# Reviewing a minibinder against a Sphingosinicella acetyltransferase

A tryptophan in a glycine-rich loop is the landmark of this site on the ribosomal-protein-alanine acetyltransferase from Sphingosinicella. Beside it lie two helices carrying a mix of aliphatic and polar side chains. The structures and binding effects described here all come from computation, not experiment.

Target sequence: MRHYRPVMIDDVPALAALMSRAFDPQYGEGWNGSQLLGTLAMSGTRAEIAVADGVPVGFALTRLAADDCELLLIAVDPSRSGQGIGTELLKRSIDLAKHAQVRRMFLEVRTGNNAARGLYERYGFICVGQRKDYYVGENHLRFDAMTMSLTL

Starting binder, 76 residues: MSEEFRERKEEIARLMLLMLTFLEDDTEDDRIIKREIEELYEILLDTQDDEVLDEIDDEVRELARRQGRGRRRRRR

A model of the two together, with the target as the first chain:
């Protein structure tokens, strides 16, 4: 049985481990524990964790700033892919933004991440820009990001 | 003494311990952050004052943001 709750500071080591499994390091998308702690310390950051059978299996980070909500990341354990966890985390992030009464959500996604782009498009996100060389991966390779936006 | 005060104190201590866990001691900035956390922890242990606790919380959170930015320097 899955449940969702706010991230607590004691979750951070498990979330750092999940990040290392969820993101291929070649693209430079993953965060370490210091980056997670630093982001959680920023005002307006909200975080939810998905737990299945007592085990963290995914999480999402958003940041509320002024009239916007940024979806900073969604991570799902690849051993649990295809079970709707990412979809549910996205829906909950959108609901959080609606309750905060911001006008807009936005995100960056690597242009080659077709699965994530498809998910975001299905929920009404549209492309509003591109960021050249946004991700710095292994061997000094760089990858473009697409900026997507959802009007609430 | 309020239970809320004790819970706030414990939460700040947990953040400090996690920050120390993820510090690598590779740079001068890491060593400065470590020293500042250790100094704030001494004050945290002794304080009974909400205003002191607020100040520690603010400083620790700024140190956490600094620690997270240190990793980003390697991306620039």

At the start, binder helix 1 lays L15, L18, M19 and F22 across a hydrophobic patch that includes target I9, P13 and L37, while binder R14 forms a salt bridge with target D10. Helix 3 reaches target S34, A41, M42 and the backbone of G30. Every substitution is in the binder, and each variant is compared with its parent, the best design up to that point.

## 1. R61F and R65L

The prediction is that R61F with R65L greatly weakens binding. Both helix 3 arginines pack against target A41 in the parent, and R65 also hydrogen-bonds to its backbone and touches M42. The hydrophobic replacements cannot make that bond, but the variant has no reliable pose to show what matters. It is not carried forward.

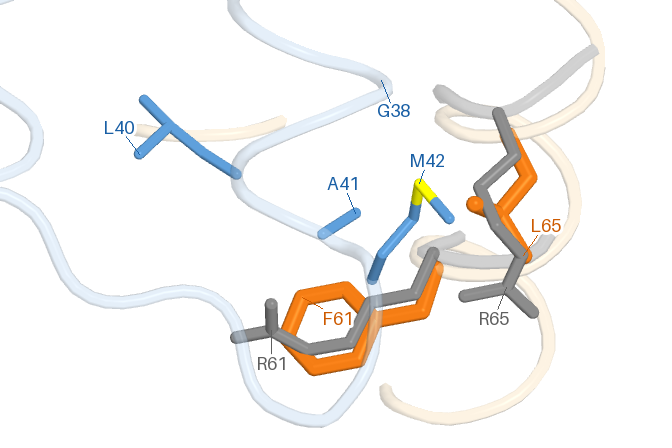
R61F and R65L near target G38, L40, A41 and M42, with old side chains gray, new ones orange and target residues blue, as in all close-ups. The close-ups each come from a single predicted structure, whose polar contacts are dashed; a bond that most other predictions lack is treated as absent in the text.

## 2. A64Q and Q67L

The A64Q and Q67L variant is expected to bind the target worse. On helix 3, A64 grazes target S34, L37, G38 and A41, and Q67 hydrogen-bonds to S34. Glutamine may crowd the first position, and leucine removes the polar group at the second, though the pose is too uncertain to confirm either cause. The parent stays.

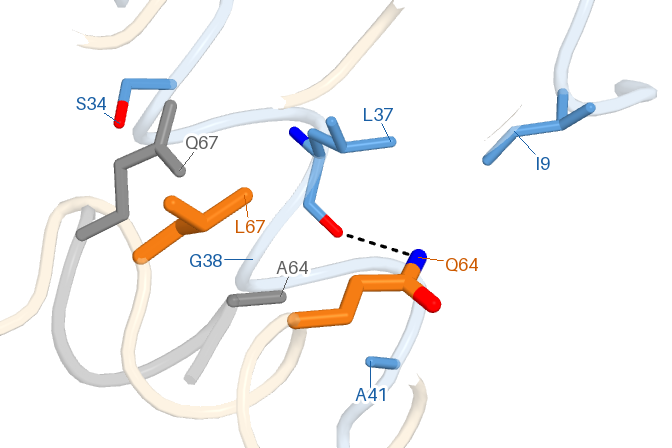
A64Q and Q67L near target S34, L37, G38 and A41.

## 3. L18M and G68N

L18M and G68N in the binder are predicted to weaken binding sharply. L18 on helix 1 rests on target I9, P13 and L37, while G68 on helix 3 skims S34 and Q35. Methionine is more flexible than leucine, and asparagine may need room that glycine does not. No dependable pose emerges, and both are dropped.

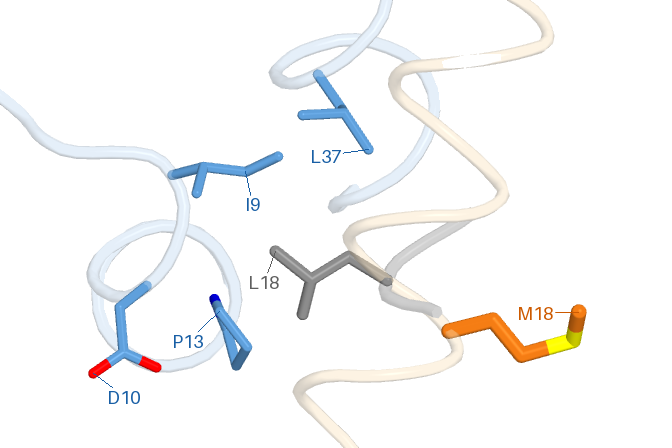
L18M near target I9, D10, P13 and L37.

## 4. L18W, R65L and G68Y

The expectation is that L18W, R65L and G68Y together make binding much weaker. Large rings replace the leucine on the target's hydrophobic patch and the glycine beside its S34, and position 65 gives up its hydrogen bond to target A41. Crowding is plausible, but the model cannot place the binder with confidence. The parent is unchanged.

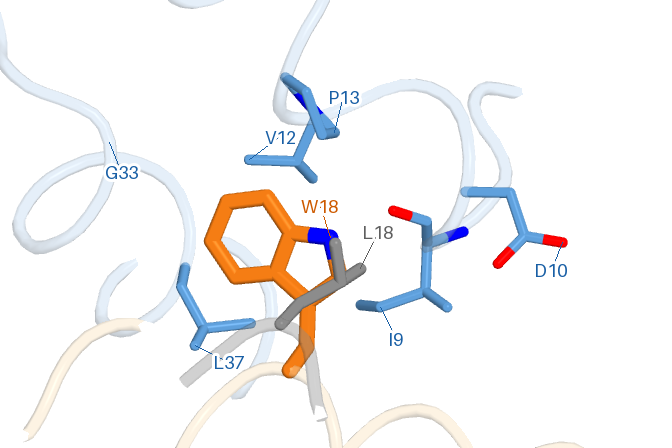
L18W near target I9, V12, P13, G33 and L37.

## 5. L15F and A64G

With L15F and A64G, the variant is predicted to bind worse. On helix 1, phenylalanine extends the leucine's contact with target I9 to L37 and A41, while G64 retains only a faint touch on G38. The added packing does not explain the decline. Glycine may loosen helix 3, but its effect is not isolated. Neither is kept.

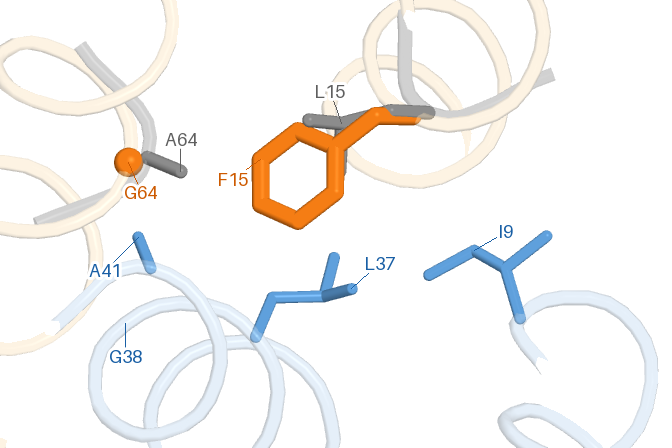
L15F and A64G near target I9, L37, G38 and A41.

## 6. R61K and R65I

R61K and R65I in the binder are predicted to strengthen binding. K61 still packs on target A41, and I65 covers A41 and M42 without the arginine's backbone hydrogen bond. The pose shifts. That bond is evidently dispensable here, and a branched aliphatic side chain plausibly suits these nonpolar neighbors. The earlier R65L variants carry other changes, so they do not establish a preference for isoleucine over leucine. This variant becomes the parent.

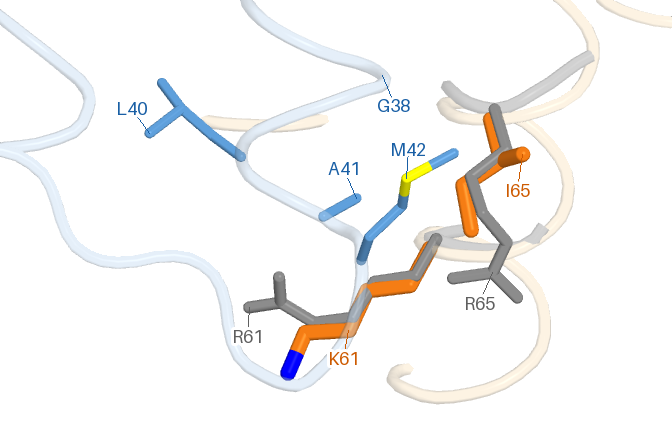
R61K and R65I near target G38, L40, A41 and M42.

## 7. R14E, L15E and R75S

The model suggests that R14E, L15E and R75S greatly weaken binding. In the parent, R14 pairs with target D10, L15 packs on I9, and R75, late in helix 3, now leans on Y134. The variant lacks a trustworthy pose. Glutamates facing an aspartate and a hydrophobic patch are likely liabilities, though serine's shorter reach may contribute. None is retained.

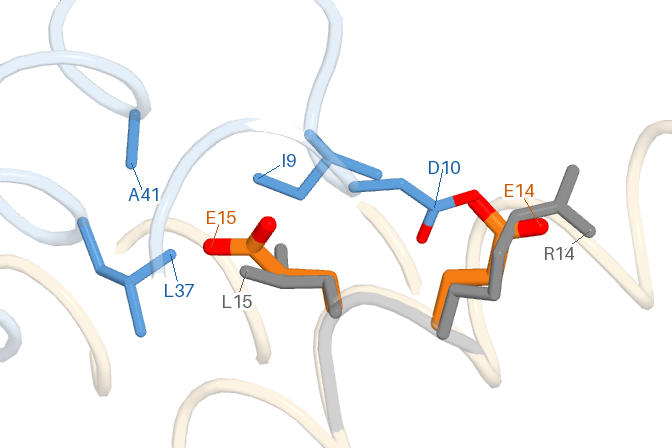
R14E and L15E near target I9, D10, L37 and A41, with the variant laid onto the parent's pose.

## 8. L15W and R72F

The L15W and R72F variant is predicted to bind the target far better. Where leucine packs only on target I9, W15 spans I9, L37, L40 and A41. On helix 3, F72 packs against target Q35, which the arginine merely brushes, and the pose shifts. Both rings probably bury more surface, so they share the credit. This variant is the new parent.

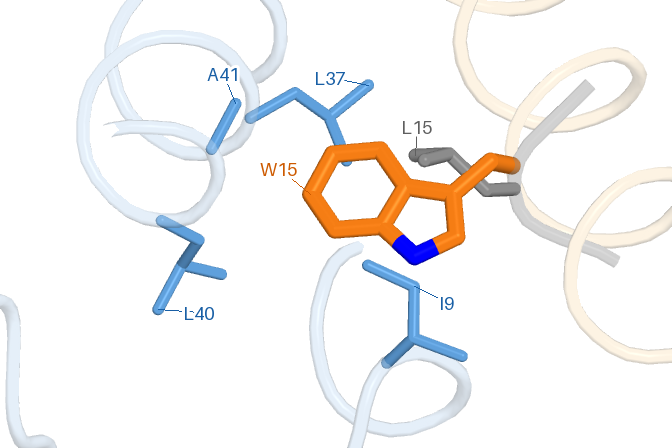
L15W near target I9, L37, L40 and A41.

## 9. I12V, I43R and R71A

I12V, I43R and R71A in the binder are expected to strengthen binding. Positions 12 (helix 1) and 43 (helix 2) make no lasting target contact before or after. On helix 3, position 71 trades arginine's packing on target N32 for alanine's on Q35.

As the pose shifts, binder R75 gains hydrogen bonds to the backbone of target G28 and G30. Binder F22 gains target S34 and loses L37, and binder R14 leaves target I9. A smaller residue at 71 may let helix 3 settle against the loop, but no variant separates these substitutions. All are carried forward.

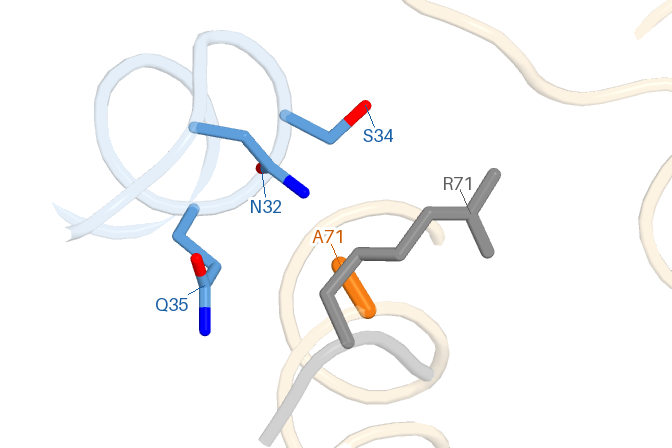
R71A near target N32, S34 and Q35.

## 10. T47A and R75K

The prediction is that T47A with R75K leaves binding about the same. Position 47 is in a binder loop and has no stable target contact either way. K75 keeps the hydrogen bonds to target G28 and G30, presumably because lysine is also a long, positive donor. The parent stays.

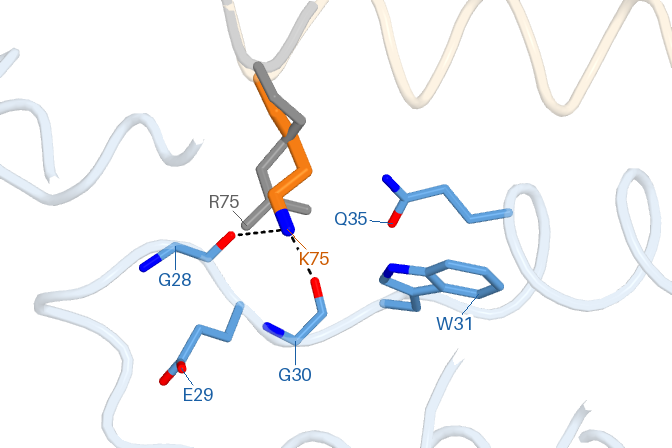
R75K near target G28, E29, G30, W31 and Q35.

## 11. R69E and R75K

With R69E and R75K, the variant is expected to bind about as well as the parent. Position 69 on helix 3 does not steadily engage the target with either charge, and K75 again bonds to the target's loop backbone. Neither substitution is adopted.

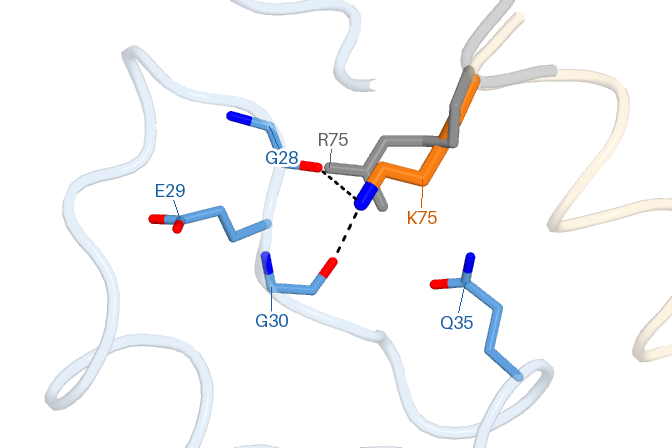
R75K near target G28, E29, G30 and Q35.

## 12. Q67T and F72A

Q67T and F72A in the binder are predicted to weaken binding greatly. The shorter T67 loses the hydrogen bond to target S34. F72 packs on target W31 and Q35 in this parent, whereas alanine keeps only Q35. Binder F22 also slips from target S34 to L37, and binder A71 loses Q35. Both positions seem to need their reach, although their contributions cannot be separated. The variant is set aside.

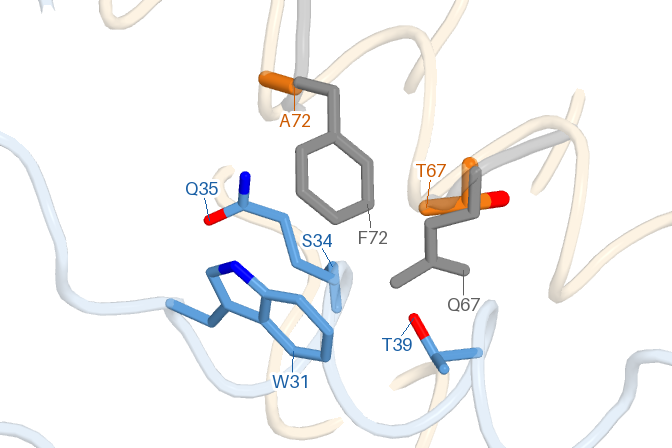
Q67T and F72A near target W31, S34, Q35 and T39.

## 13. D29E and R69E

The expectation is that D29E with R69E makes little difference to binding. D29E lengthens an acid on helix 2, and R69E reverses a charge on helix 3. Neither position holds a target contact before or after, which probably explains the tolerance. The parent remains.

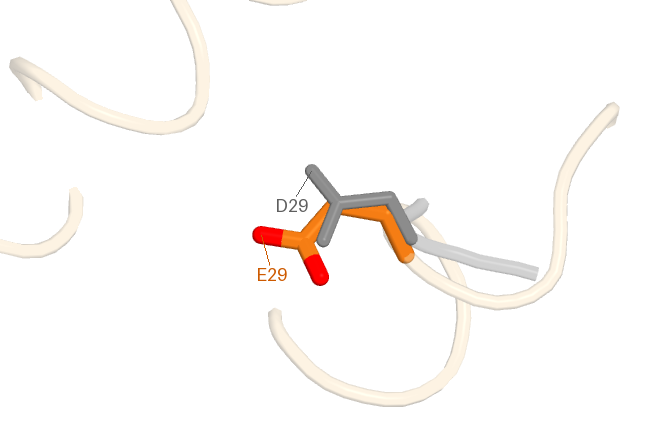
D29E, with no target residue close enough to be drawn.

## 14. E11P, L23Q and R75E

The E11P, L23Q and R75E variant is predicted to bind worse. Glutamate at 75 cannot donate hydrogen bonds to target G28 and G30, and only grazes N32, Q35 and V136. Proline gives up a faint contact with target I9 and may distort helix 1. Loop position 23 brushes target S34 as before, but binder Q67 loses its bond to that serine. Several causes are possible, and nothing is kept.

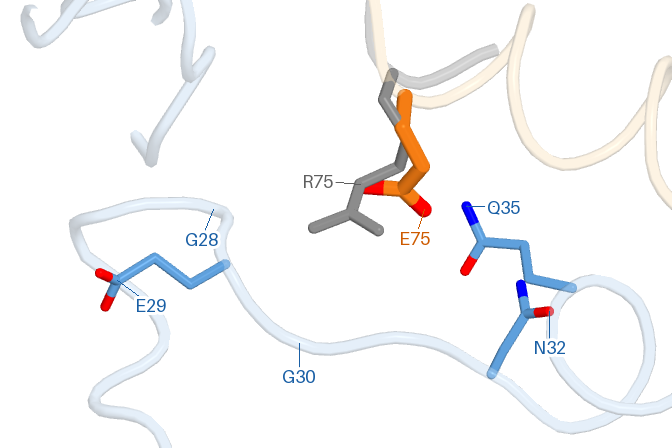
R75E near target G28, E29, G30, N32 and Q35.

## 15. L18V, A71V and R75A

L18V, A71V and R75A in the binder are expected to weaken binding. V18 keeps the leucine's contacts and adds target V12, but V71 leaves Q35 and A75 loses the loop hydrogen bonds. In the shifted pose, binder F22 trades target S34 for L37, and binder F72 comes off target W31. A looser hold on the loop is a plausible cause. The parent stands.

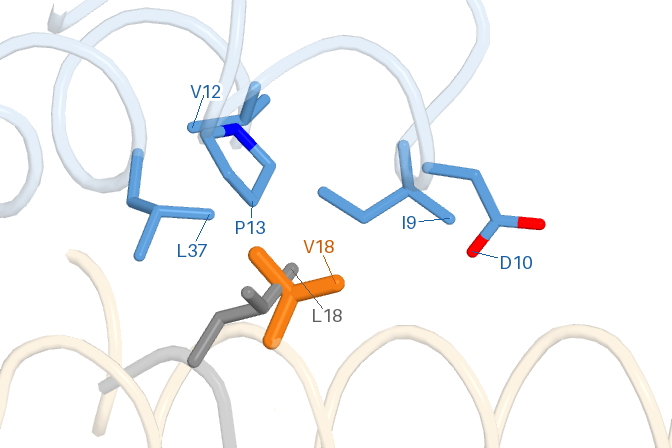
L18V near target I9, D10, V12, P13 and L37.

## 16. R69E and R76Q

The model suggests that R69E with R76Q leaves binding essentially unchanged. Position 69 again has no lasting contact, and the terminal residue only skims target V136 and R142, whether arginine or glutamine. These charges appear to contribute little. Neither change is taken up.

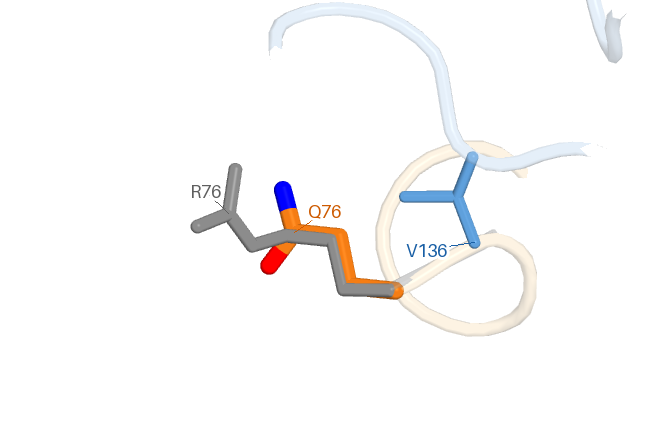
R76Q near target V136.

## 17. D58R and R75K

With D58R and R75K, the variant is predicted to bind about the same. Position 58 on helix 3 makes no steady target contact as acid or base, and lysine once more preserves the bonds to target G28 and G30. The parent is retained.

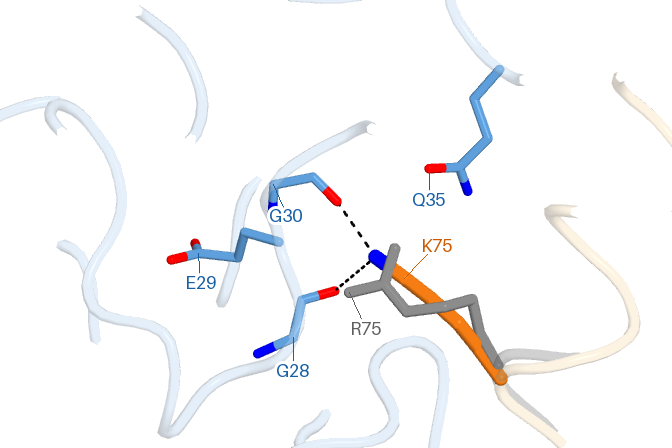
R75K near target G28, E29, G30 and Q35.

## 18. L18F, F22Y and I65T

L18F, F22Y and I65T in the binder are predicted to weaken binding sharply. F18 adds contact with target D10. Y22 keeps its backbone bond to target S34 but stops packing on V12, P13 and S34, perhaps because the hydroxyl fits poorly in a nonpolar patch. The smaller, polar T65 hardly reaches target A41 and M42. Binder F72 also moves from target W31 and Q35 to M42, and binder R75 loses target G28. With losses so widespread, no single substitution takes the blame, and none is kept.

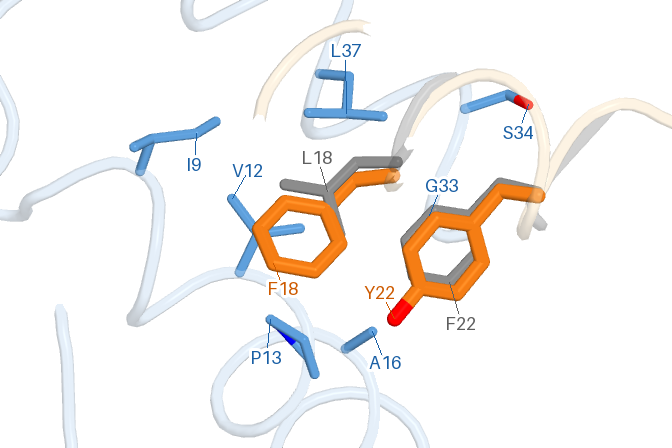
L18F and F22Y near target I9, V12, P13, A16, G33, S34 and L37.

## 19. F22I and A71L

The prediction is that F22I with A71L makes binding much weaker. I22 packs only on target G33 and L37, giving up V12, P13, A16 and S34. L71 adds target W31 and T39, and binder L18 and R74 pick up target V12 and Y134 respectively, but the salt bridge from binder R14 to target D10 breaks. The new contacts apparently do not offset the losses. The parent stays.

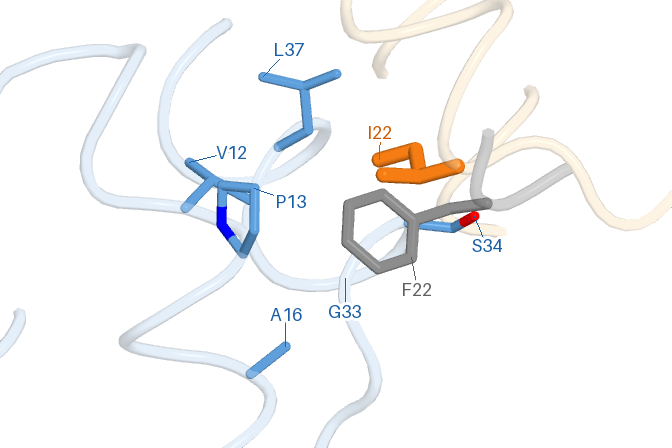
F22I near target V12, P13, A16, G33, S34 and L37.

## The resulting design

Variant 9 is the best overall, with a confidently modelled interface and far better predicted binding than the start. It carries I12V, L15W, I43R, R61K, R65I, R71A and R72F.

Final sequence: MSEEFRERKEEVARWMLLMLTFLEDDTEDDRIIKREIEELYERLLDTQDDEVLDEIDDEVKELAIRQGRGAFRRRR

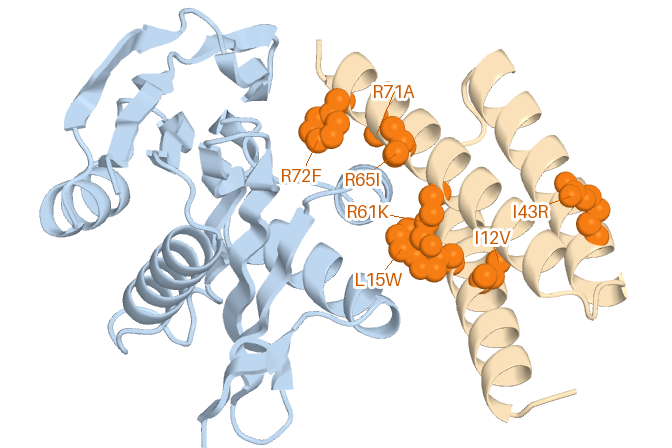
The final complex, with the target pale blue, the binder pale orange and side chains that differ from the start as orange spheres.

## What this target wants

Because every variant combines substitutions, preferences at single positions are inferences. On binder helix 1, the predictions favor broad hydrophobic coverage: tryptophan at 15 over target I9, L37, L40 and A41, leucine at 18 over I9, P13 and L37, and phenylalanine at 22 over V12, P13, A16, G33 and S34. Arginine at 14 supplies a countercharge for target D10.

On helix 3, they favor lysine at 61 and isoleucine at 65 around target A41 and M42, glutamine at 67 to bond with S34, alanine at 71 against Q35, and phenylalanine at 72 against W31 and Q35. Position 75 appears to need a long, positive donor, arginine or lysine, for the backbone of target G28 and G30. Binder positions 29, 47, 58, 69 and 76 tolerate the changes tried.

The predictions disfavor variants that put acids at binder positions 14, 15 or 75, replace L18 or F22, shorten 67, 72 or 75, or enlarge the small residues at 64, 68 and 71. Extra contact at one position is not enough on its own: the favored design holds the target's hydrophobic patch and its glycine-rich loop at the same time.